# Nanobody substitutions at the strand and helix surface of a Pseudomonas DUF1652 protein

The surface that this nanobody (VHH) covers consists of an exposed β-strand, the sheet face beside it and a neighbouring helix. It belongs to a DUF1652 domain-containing protein from Pseudomonas. All structures and outcomes described here are computed predictions, untested by experiment.

Target sequence: MLSTLELRHLIESAFLPLSCECRIDPGGSLHAQIFEPVTGRVELLVTGIPASSLSGNLAITKLIGDIRHDLKATHERRGLQRIR

Starting nanobody sequence: DVQLVESGGGLVQPGGSLRLSCAASGFLSSINVMGWFRQAPGKEREFIGAIFIRLGSTFYAVSVKGRFTISRDNSKNTLYLQMNSLRPEDTAVYYCAADRSRHRIVGDFFDYWGQGTLVTVSS

The two are predicted to dock like this:
């Protein structure tokens, strides 16, 4: 069982070399901003994840995997836009 | 369809304040996130901040956090950007954007964009 601080640290470290700012609001919702640290370019915004749904390693791993999948799709879309 | 119209841009001195407005019209029931971006000459478009309408959650770029504030008028379908402590590097065309995503938005891939309003910060 992770504290809110431990959960935030785990999520924020999962996307290096991209930076992640993760917050849990008083209502228990998790919000994340993932961005390129040199340029500041925002790659993904995620909101409204119940922190209570992230009580187990499987749920946390799935969330991280889902976000990583979205980040890969974003990189591919931007690559196509540059070529065109 | 959705239309976004920015206003409130102009010339302001360093250290000054300016309030931008974005009036939204059209088929608004599908819109769940609104945001502000800016683009200075010769630079890529830069995220400023966003609000997820149903949840009220807000996000800000590090470069503007503490100086800029996003708010909405619940009754007017209008998004605001309050810009304080303005610096010459804040000079840019500012764009309002909107999207249908409820919980997640990928980069600057918003569906709807306004025409932009110019903000010039100069002594």
């Amino acid at each position: 069982m992770l504290s809110t601080l431990e959960l935030r640290h785990l999520i924020e470290s999962a996307f290096l070399p991209l930076s992640c700012e993760c917050r849990i609001d008083p209502g228990g919702s998790l919000h994340a901003q993932i961005f390129e640290p040199v340029t500041g370019r925002v790659e993904l915004l995620v909101t409204g994840i119940p922190a209570s749904s992230l009580s187990g390693n499987l749920a946390i791993t799935k969330l991280i995997g889902d976000i990583r999948h979205d980040l890969k799709a974003t990189h591919e879309r931007r690559g196509l836009q540059r070529i065109r | 369809d959705v239309q976004l119209v920015e206003s409130g841009g102009g010339l302001v001195q360093p250290g000054g304040s300016l309030r931008l407005s974005c009036a939204a019209s059209g088929f608004l029931s599908s819109i769940n996130v609104m945001g502000w971006f800016r683009q200075a000459p010769g630079k890529e478009r830069e995220f400023i901040g966003a609000i997820f309408i149903r949840l009220g959650s807000t996000f800000y770029a590090v470069s503007v956090k503490g100086r800029f504030t996003i708010s909405r008028d619940n009754s007017k379908n209008t998004l605001y950007l309050q810009m304080n402590s303005l610096r010459p590097e804040d000079t840019a065309v500012y764009y309002c954007a909107a999207d249908r995503s409820r919980h997640r938005i990928v980069g600057d891939f918003f569906d709807y964009w306004g025409q932009g309003t110019l903000v010039t910060v100069s002594s």

Numbering is sequential along each chain and follows no antibody scheme. At the start, the binder's CDR3 loop pairs its backbone with target strand residues Glu43, Leu45 and Thr47 and extends side chains toward the helix, while CDR2 lies over the sheet face. Each design is made by substitution in the current lead, the best binder so far, and is compared with it.

## The target strand and its flanks

With Ile105Phe, predicted binding is greatly weakened relative to the starting design, which remains the lead. The original CDR3 isoleucine rests against target Leu45 and also pairs with its backbone. The phenylalanine design has no reliable bound arrangement, so a poor fit of the larger ring can only be inferred.

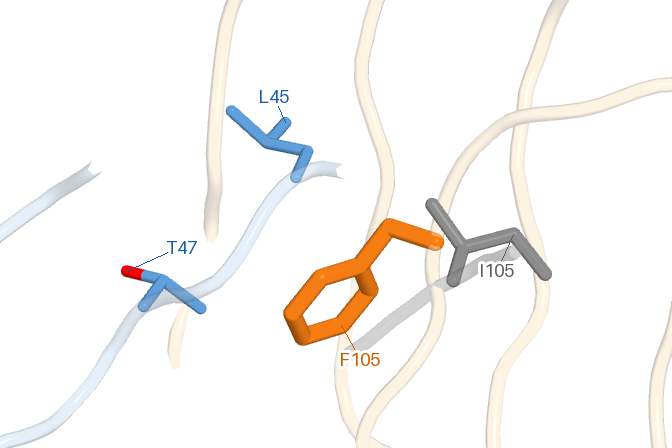
Ile105Phe is shown with target Leu45 and Thr47, with the old side chain in gray, the new one in orange and target residues in blue. Each close-up shows one of several predicted models, with close polar atoms joined by dashes; the text follows the consensus of the predictions, so the two can differ.

Ser57Val seems to help predicted binding and is carried forward. In CDR2, the serine's hydrogen bond to target Thr47 gives way to valine packing against target His31. Binder His103 also shifts, bonding through its backbone to the Thr47 side chain instead of through its side chain to the Thr47 backbone. Nonpolar contact with the histidine ring may be worth more here than the serine's hydrogen bond.

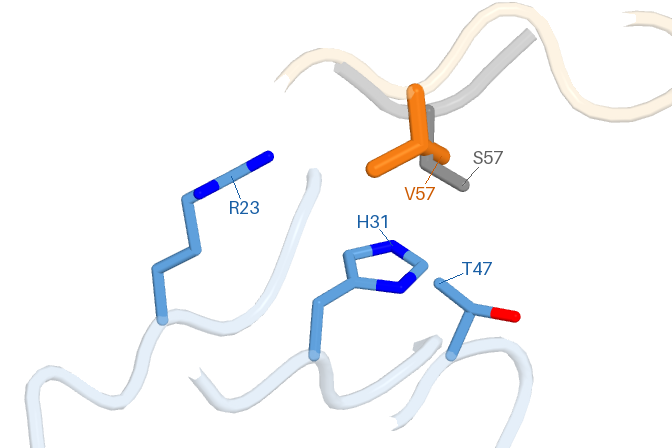
Ser57Val is shown with target Arg23, His31 and Thr47.

In this model, Arg104Thr+Val106Leu appears to leave the binder far worse at binding the target, and neither substitution is kept. In the current lead, binder Arg104 lies against target Val46 and forms a salt bridge with Asp70, while binder Val106 touches target Leu44 and Thr74. Both thus span strand and helix. The new design cannot be placed on the target with confidence, and the effects of losing the charge and enlarging the valine cannot be separated.

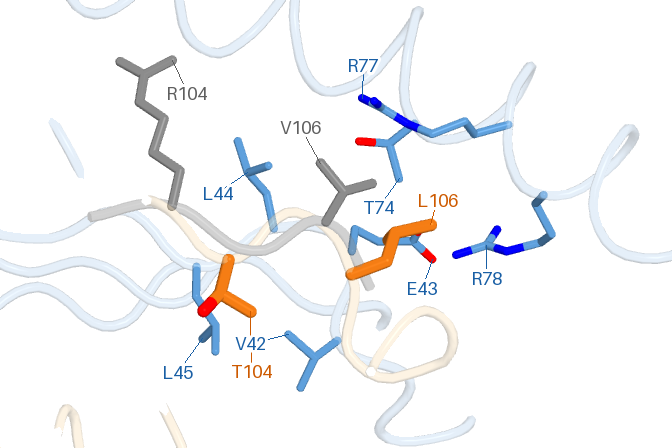
Arg104Thr+Val106Leu is shown with target Val42 to Leu45, Thr74, Arg77 and Arg78.

The Phe59Ile design's predicted grip on the target is much looser than before, so phenylalanine stays. Its ring, in CDR2, covers target His31, Ala32, Gln33, Leu45 and Thr47, whereas isoleucine only grazes the area. The bond from the binder's His103 backbone to the target's Thr47 side chain is also lost. A broad, flat side chain probably spans these neighbouring strands in a way that a smaller, branched one cannot.

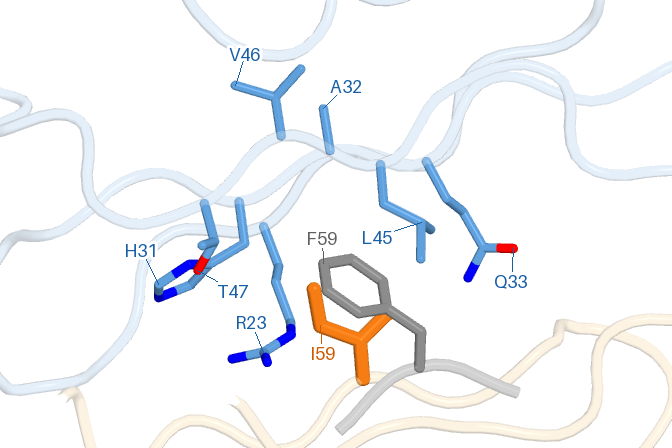
Phe59Ile is shown with target Arg23, His31 to Gln33 and Leu45 to Thr47.

## CDR3 along the strand and helix

For Ile105Tyr, computed binding is weakened relative to the current lead, and the substitution is dropped. Tyrosine preserves the backbone pairing with target Leu45 but loses the packing against it. Elsewhere, binder Arg104 gains packing with target Asp70, and binder Asp108 gains a salt bridge to target Arg41. These apparently fail to replace the isoleucine's hydrophobic contact.

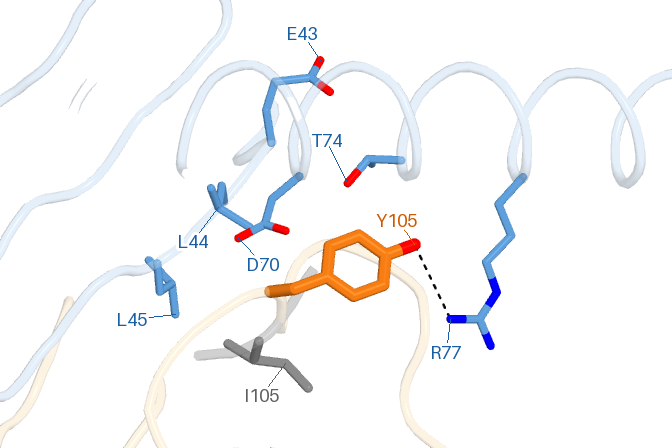
Ile105Tyr is shown with target Glu43 to Leu45, Asp70, Thr74 and Arg77.

His103Thr+Phe109Tyr seems not to matter for predicted binding, and the lead is unchanged. Threonine keeps the main-chain pairing with target Thr47 and trades the additional hydrogen bond for packing. On the helix side, phenylalanine touches target Arg77, Arg78 and Gln81, while tyrosine retains only Arg77. Both substitutions may be tolerated, although opposing effects could also cancel.

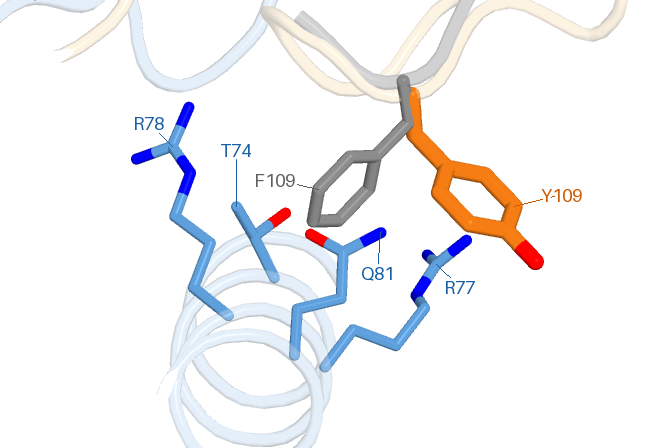
Phe109Tyr is shown with target Thr74, Arg77, Arg78 and Gln81.

Modelled alone, Phe109Leu appears to leave the binder no better or worse at binding, and it is not adopted. Leucine stays against target Arg77 and gives up Arg78 and Gln81. This suggests that the ring's wider reach adds little on this polar surface.

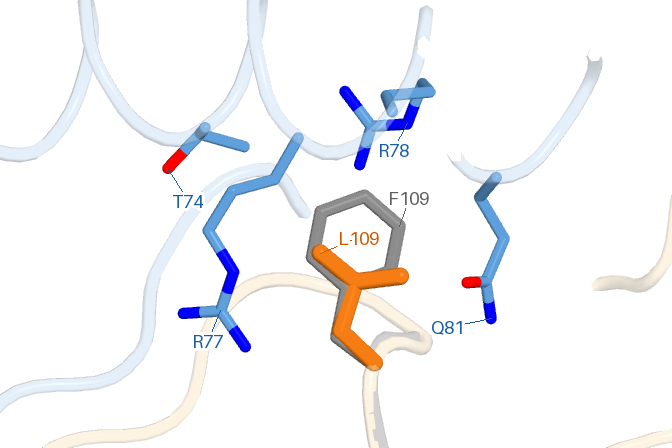
Phe109Leu is shown with target Thr74, Arg77, Arg78 and Gln81.

The Ile105Trp design's expected hold on the target is far looser than that of the current lead, which stands. Whereas isoleucine provides packing and backbone pairing at target Leu45, tryptophan yields no dependable model of the complex. Phenylalanine, tyrosine and tryptophan all fare worse here, which suggests that the space beside the paired strands suits a compact aliphatic group.

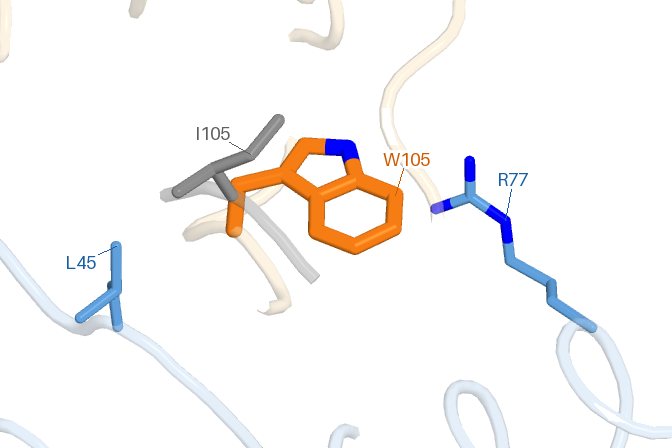
Ile105Trp is shown with target Leu45 and Arg77.

## The strand ends and the sheet face

With Phe52Asp, predicted binding is improved, and this design becomes the current lead. The CDR2 phenylalanine lies against target Leu45 and Thr47; aspartate leaves Leu45 but both touches Thr47 and hydrogen-bonds to it. Binder His103 returns to bonding the Thr47 backbone through its side chain and reaches target Ile49. Binder Arg104 gains packing with target Asp70, while binder Phe59 loses target Ala32 and Gln33. A small acceptor plausibly suits the threonine hydroxyl, though the surrounding adjustments may contribute.

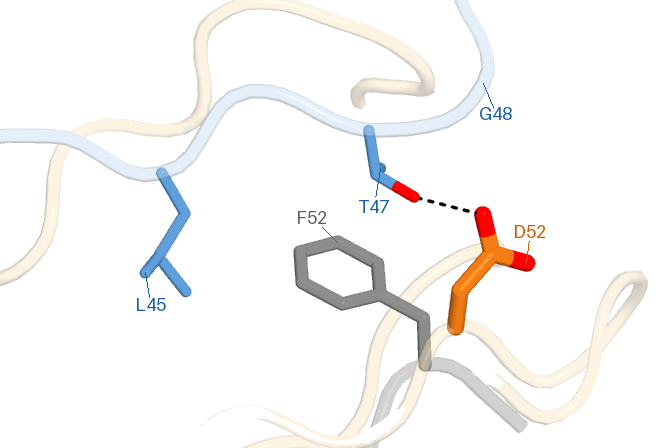
Phe52Asp is shown with target Leu45, Thr47 and Gly48.

Gly107Ile seems to help binding in the model and is also retained. The CDR3 glycine offers only backbone pairing with target Glu43. Isoleucine keeps this and adds side-chain contact with target Val42, Glu43 and Leu45. The added burial probably outweighs the accompanying costs: binder Lys65 loses its salt bridge to target Glu21, binder Arg104 loses its packing with target Asp70, and binder Asp108 comes near the similarly charged target Glu43.

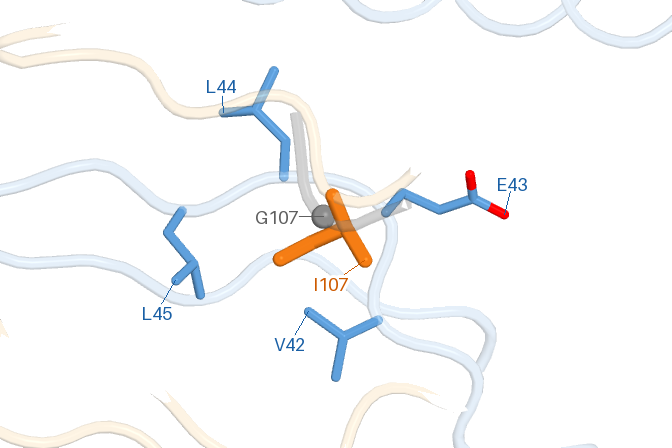
Gly107Ile is shown with target Val42, Glu43, Leu44 and Leu45.

As modelled, Val57Leu+Phe109His leaves the binder neither better nor worse at binding, so the current lead is kept. Leucine maintains the valine's contact with target His31 and extends to Asp25. Histidine makes no persistent contact, whereas the lead's phenylalanine meets target Thr74, Arg77 and Gln81. A backbone hydrogen bond from binder Thr58 to target Arg23 also disappears. These gains and losses may be individually small or may offset each other.

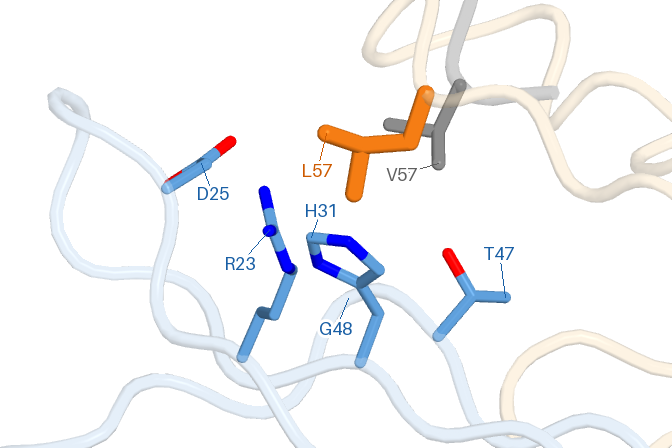
Val57Leu is shown with target Arg23, Asp25, His31, Thr47 and Gly48.

The Ala50Thr design's computed grip is looser than before, and alanine is retained. This CDR2 alanine only brushes target Leu45, while threonine packs against it. Binder Phe59 regains target Gln33, and the backbone of binder Arg102 bonds to target Thr47. However, binder Asp52 loses its packing with Thr47, and binder Tyr60 loses its backbone hydrogen bond to Gln33. The extra bulk may displace neighbours from more useful contacts.

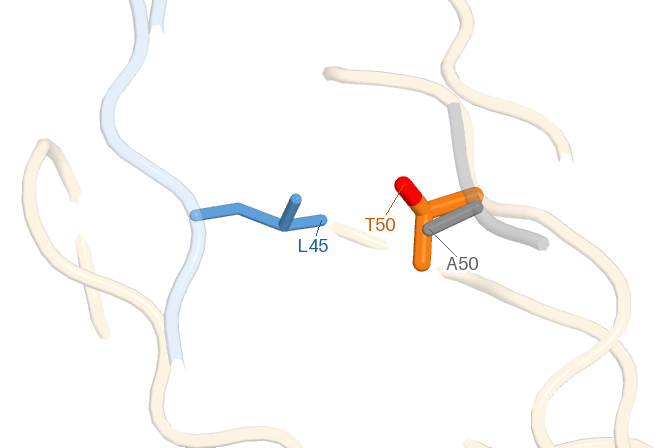
Ala50Thr is shown with target Leu45.

## The helix and the interface rim

For Val106Gln, predicted binding is essentially unchanged relative to the current lead, and valine stays. Its packing against target Thr74 is replaced by hydrogen bonds from glutamine to target Thr74, Arg77 and the Asp70 backbone. Binder Asp108 also no longer lies close to target Glu43. The new bonds may only repay the cost of desolvating and ordering a flexible polar side chain.

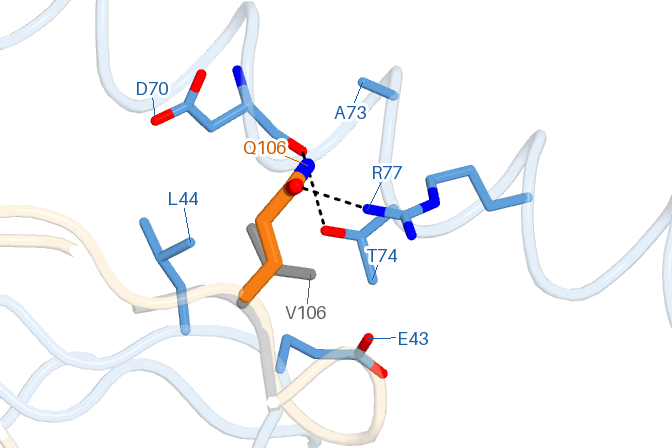
Val106Gln is shown with target Glu43, Leu44, Asp70, Ala73, Thr74 and Arg77.

Arg104Gly seems to hurt predicted binding and is not carried forward. In the current lead, the arginine lies along target Asp66 and Ile67 and pairs its charge with Asp70. Glycine scarcely reaches target Leu45 and Asp70, and the return of the salt bridge between binder Lys65 and target Glu21 does not compensate. The likely cause is the loss of an anchor on the acidic part of the helix, perhaps with added loop flexibility.

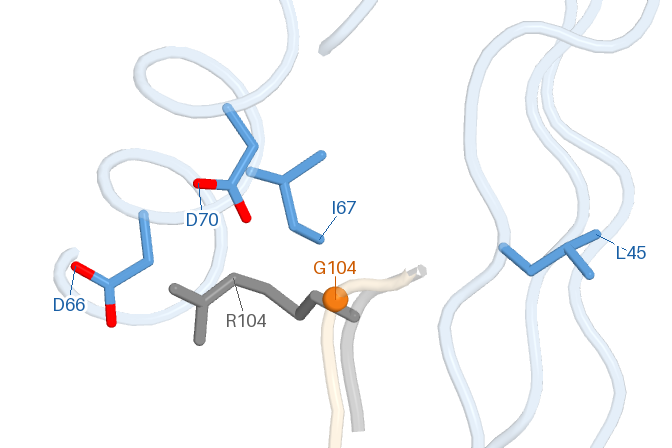
Arg104Gly is shown with target Leu45, Asp66, Ile67 and Asp70.

In this model, Ile53Leu+Phe109Glu appears to leave the binder better at binding the target, and both substitutions enter the lead. CDR2 position 53 has no lasting target contact with either side chain. At binder position 109, packing against target Thr74, Arg77 and Gln81 gives way to a salt bridge with Arg77, and binder Val106 gains contact with target Asp70. Charge pairing is a plausible explanation, but neither substitution is examined alone, so an indirect effect of the leucine remains possible.

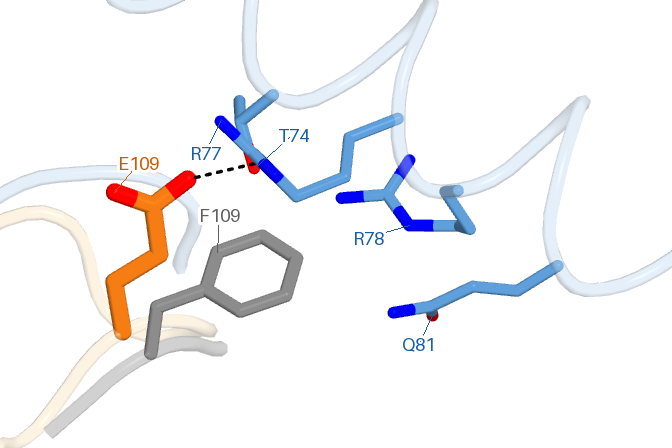
Phe109Glu is shown with target Thr74, Arg77, Arg78 and Gln81.

The Arg102Ser design's predicted grip is no tighter or looser than before, and the lead keeps arginine. Either residue at this CDR3 position makes only glancing contact with target Thr47, consistent with a side chain that contributes little to the interface.

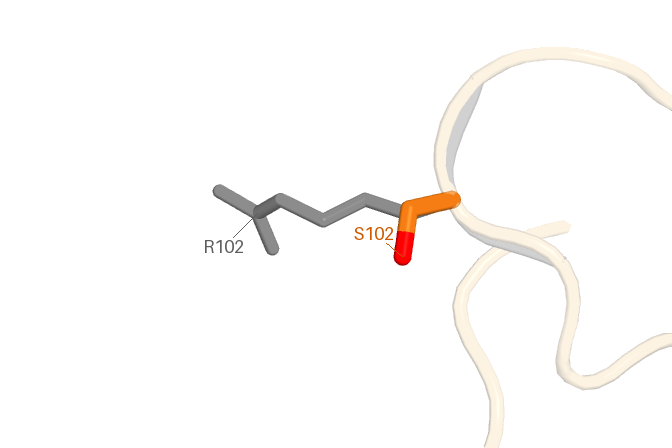
Arg102Ser is shown with no target residue close enough to be drawn.

## The interface as a whole

The best design overall carries Phe52Asp+Ile53Leu+Ser57Val+Gly107Ile+Phe109Glu. It is predicted to bind far better than the starting nanobody, and its interface is modelled with confidence.

Final nanobody sequence: DVQLVESGGGLVQPGGSLRLSCAASGFLSSINVMGWFRQAPGKEREFIGAIDLRLGVTFYAVSVKGRFTISRDNSKNTLYLQMNSLRPEDTAVYYCAADRSRHRIVIDEFDYWGQGTLVTVSS

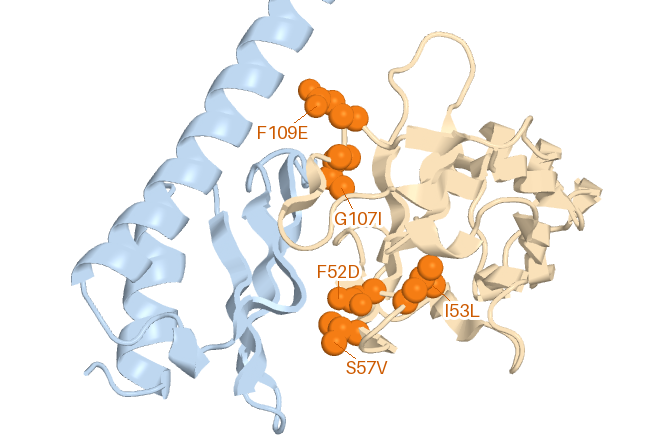
The final complex is shown with the target in pale blue, the binder in pale orange and the side chains that differ from the start as orange spheres.

The predictions favor a binder whose CDR3 backbone pairs with the target strand, with positions 103, 105 and 107 opposite target Thr47, Leu45 and Glu43. Isoleucine suits both 105 and 107, covering the hydrophobic patch around target Leu45 and Val42 alongside framework Phe47. On the sheet face, the preferred binder residues are a broad aromatic at 59, a small hydrogen-bond acceptor at 52 facing target Thr47, and an aliphatic side chain at 57 against target His31.

Along the helix, the predictions favor complementary charges: binder Arg104 at target Asp70 and probably binder Glu109 at target Arg77, although the latter's benefit is seen only together with binder Leu53. Binder position 106 accepts valine or glutamine, and 102 accepts arginine or serine. The changes to avoid are aromatic rings at 105, isoleucine in place of the ring at 59, removal of the arginine at 104, and enlargement of the alanine at 50 to threonine.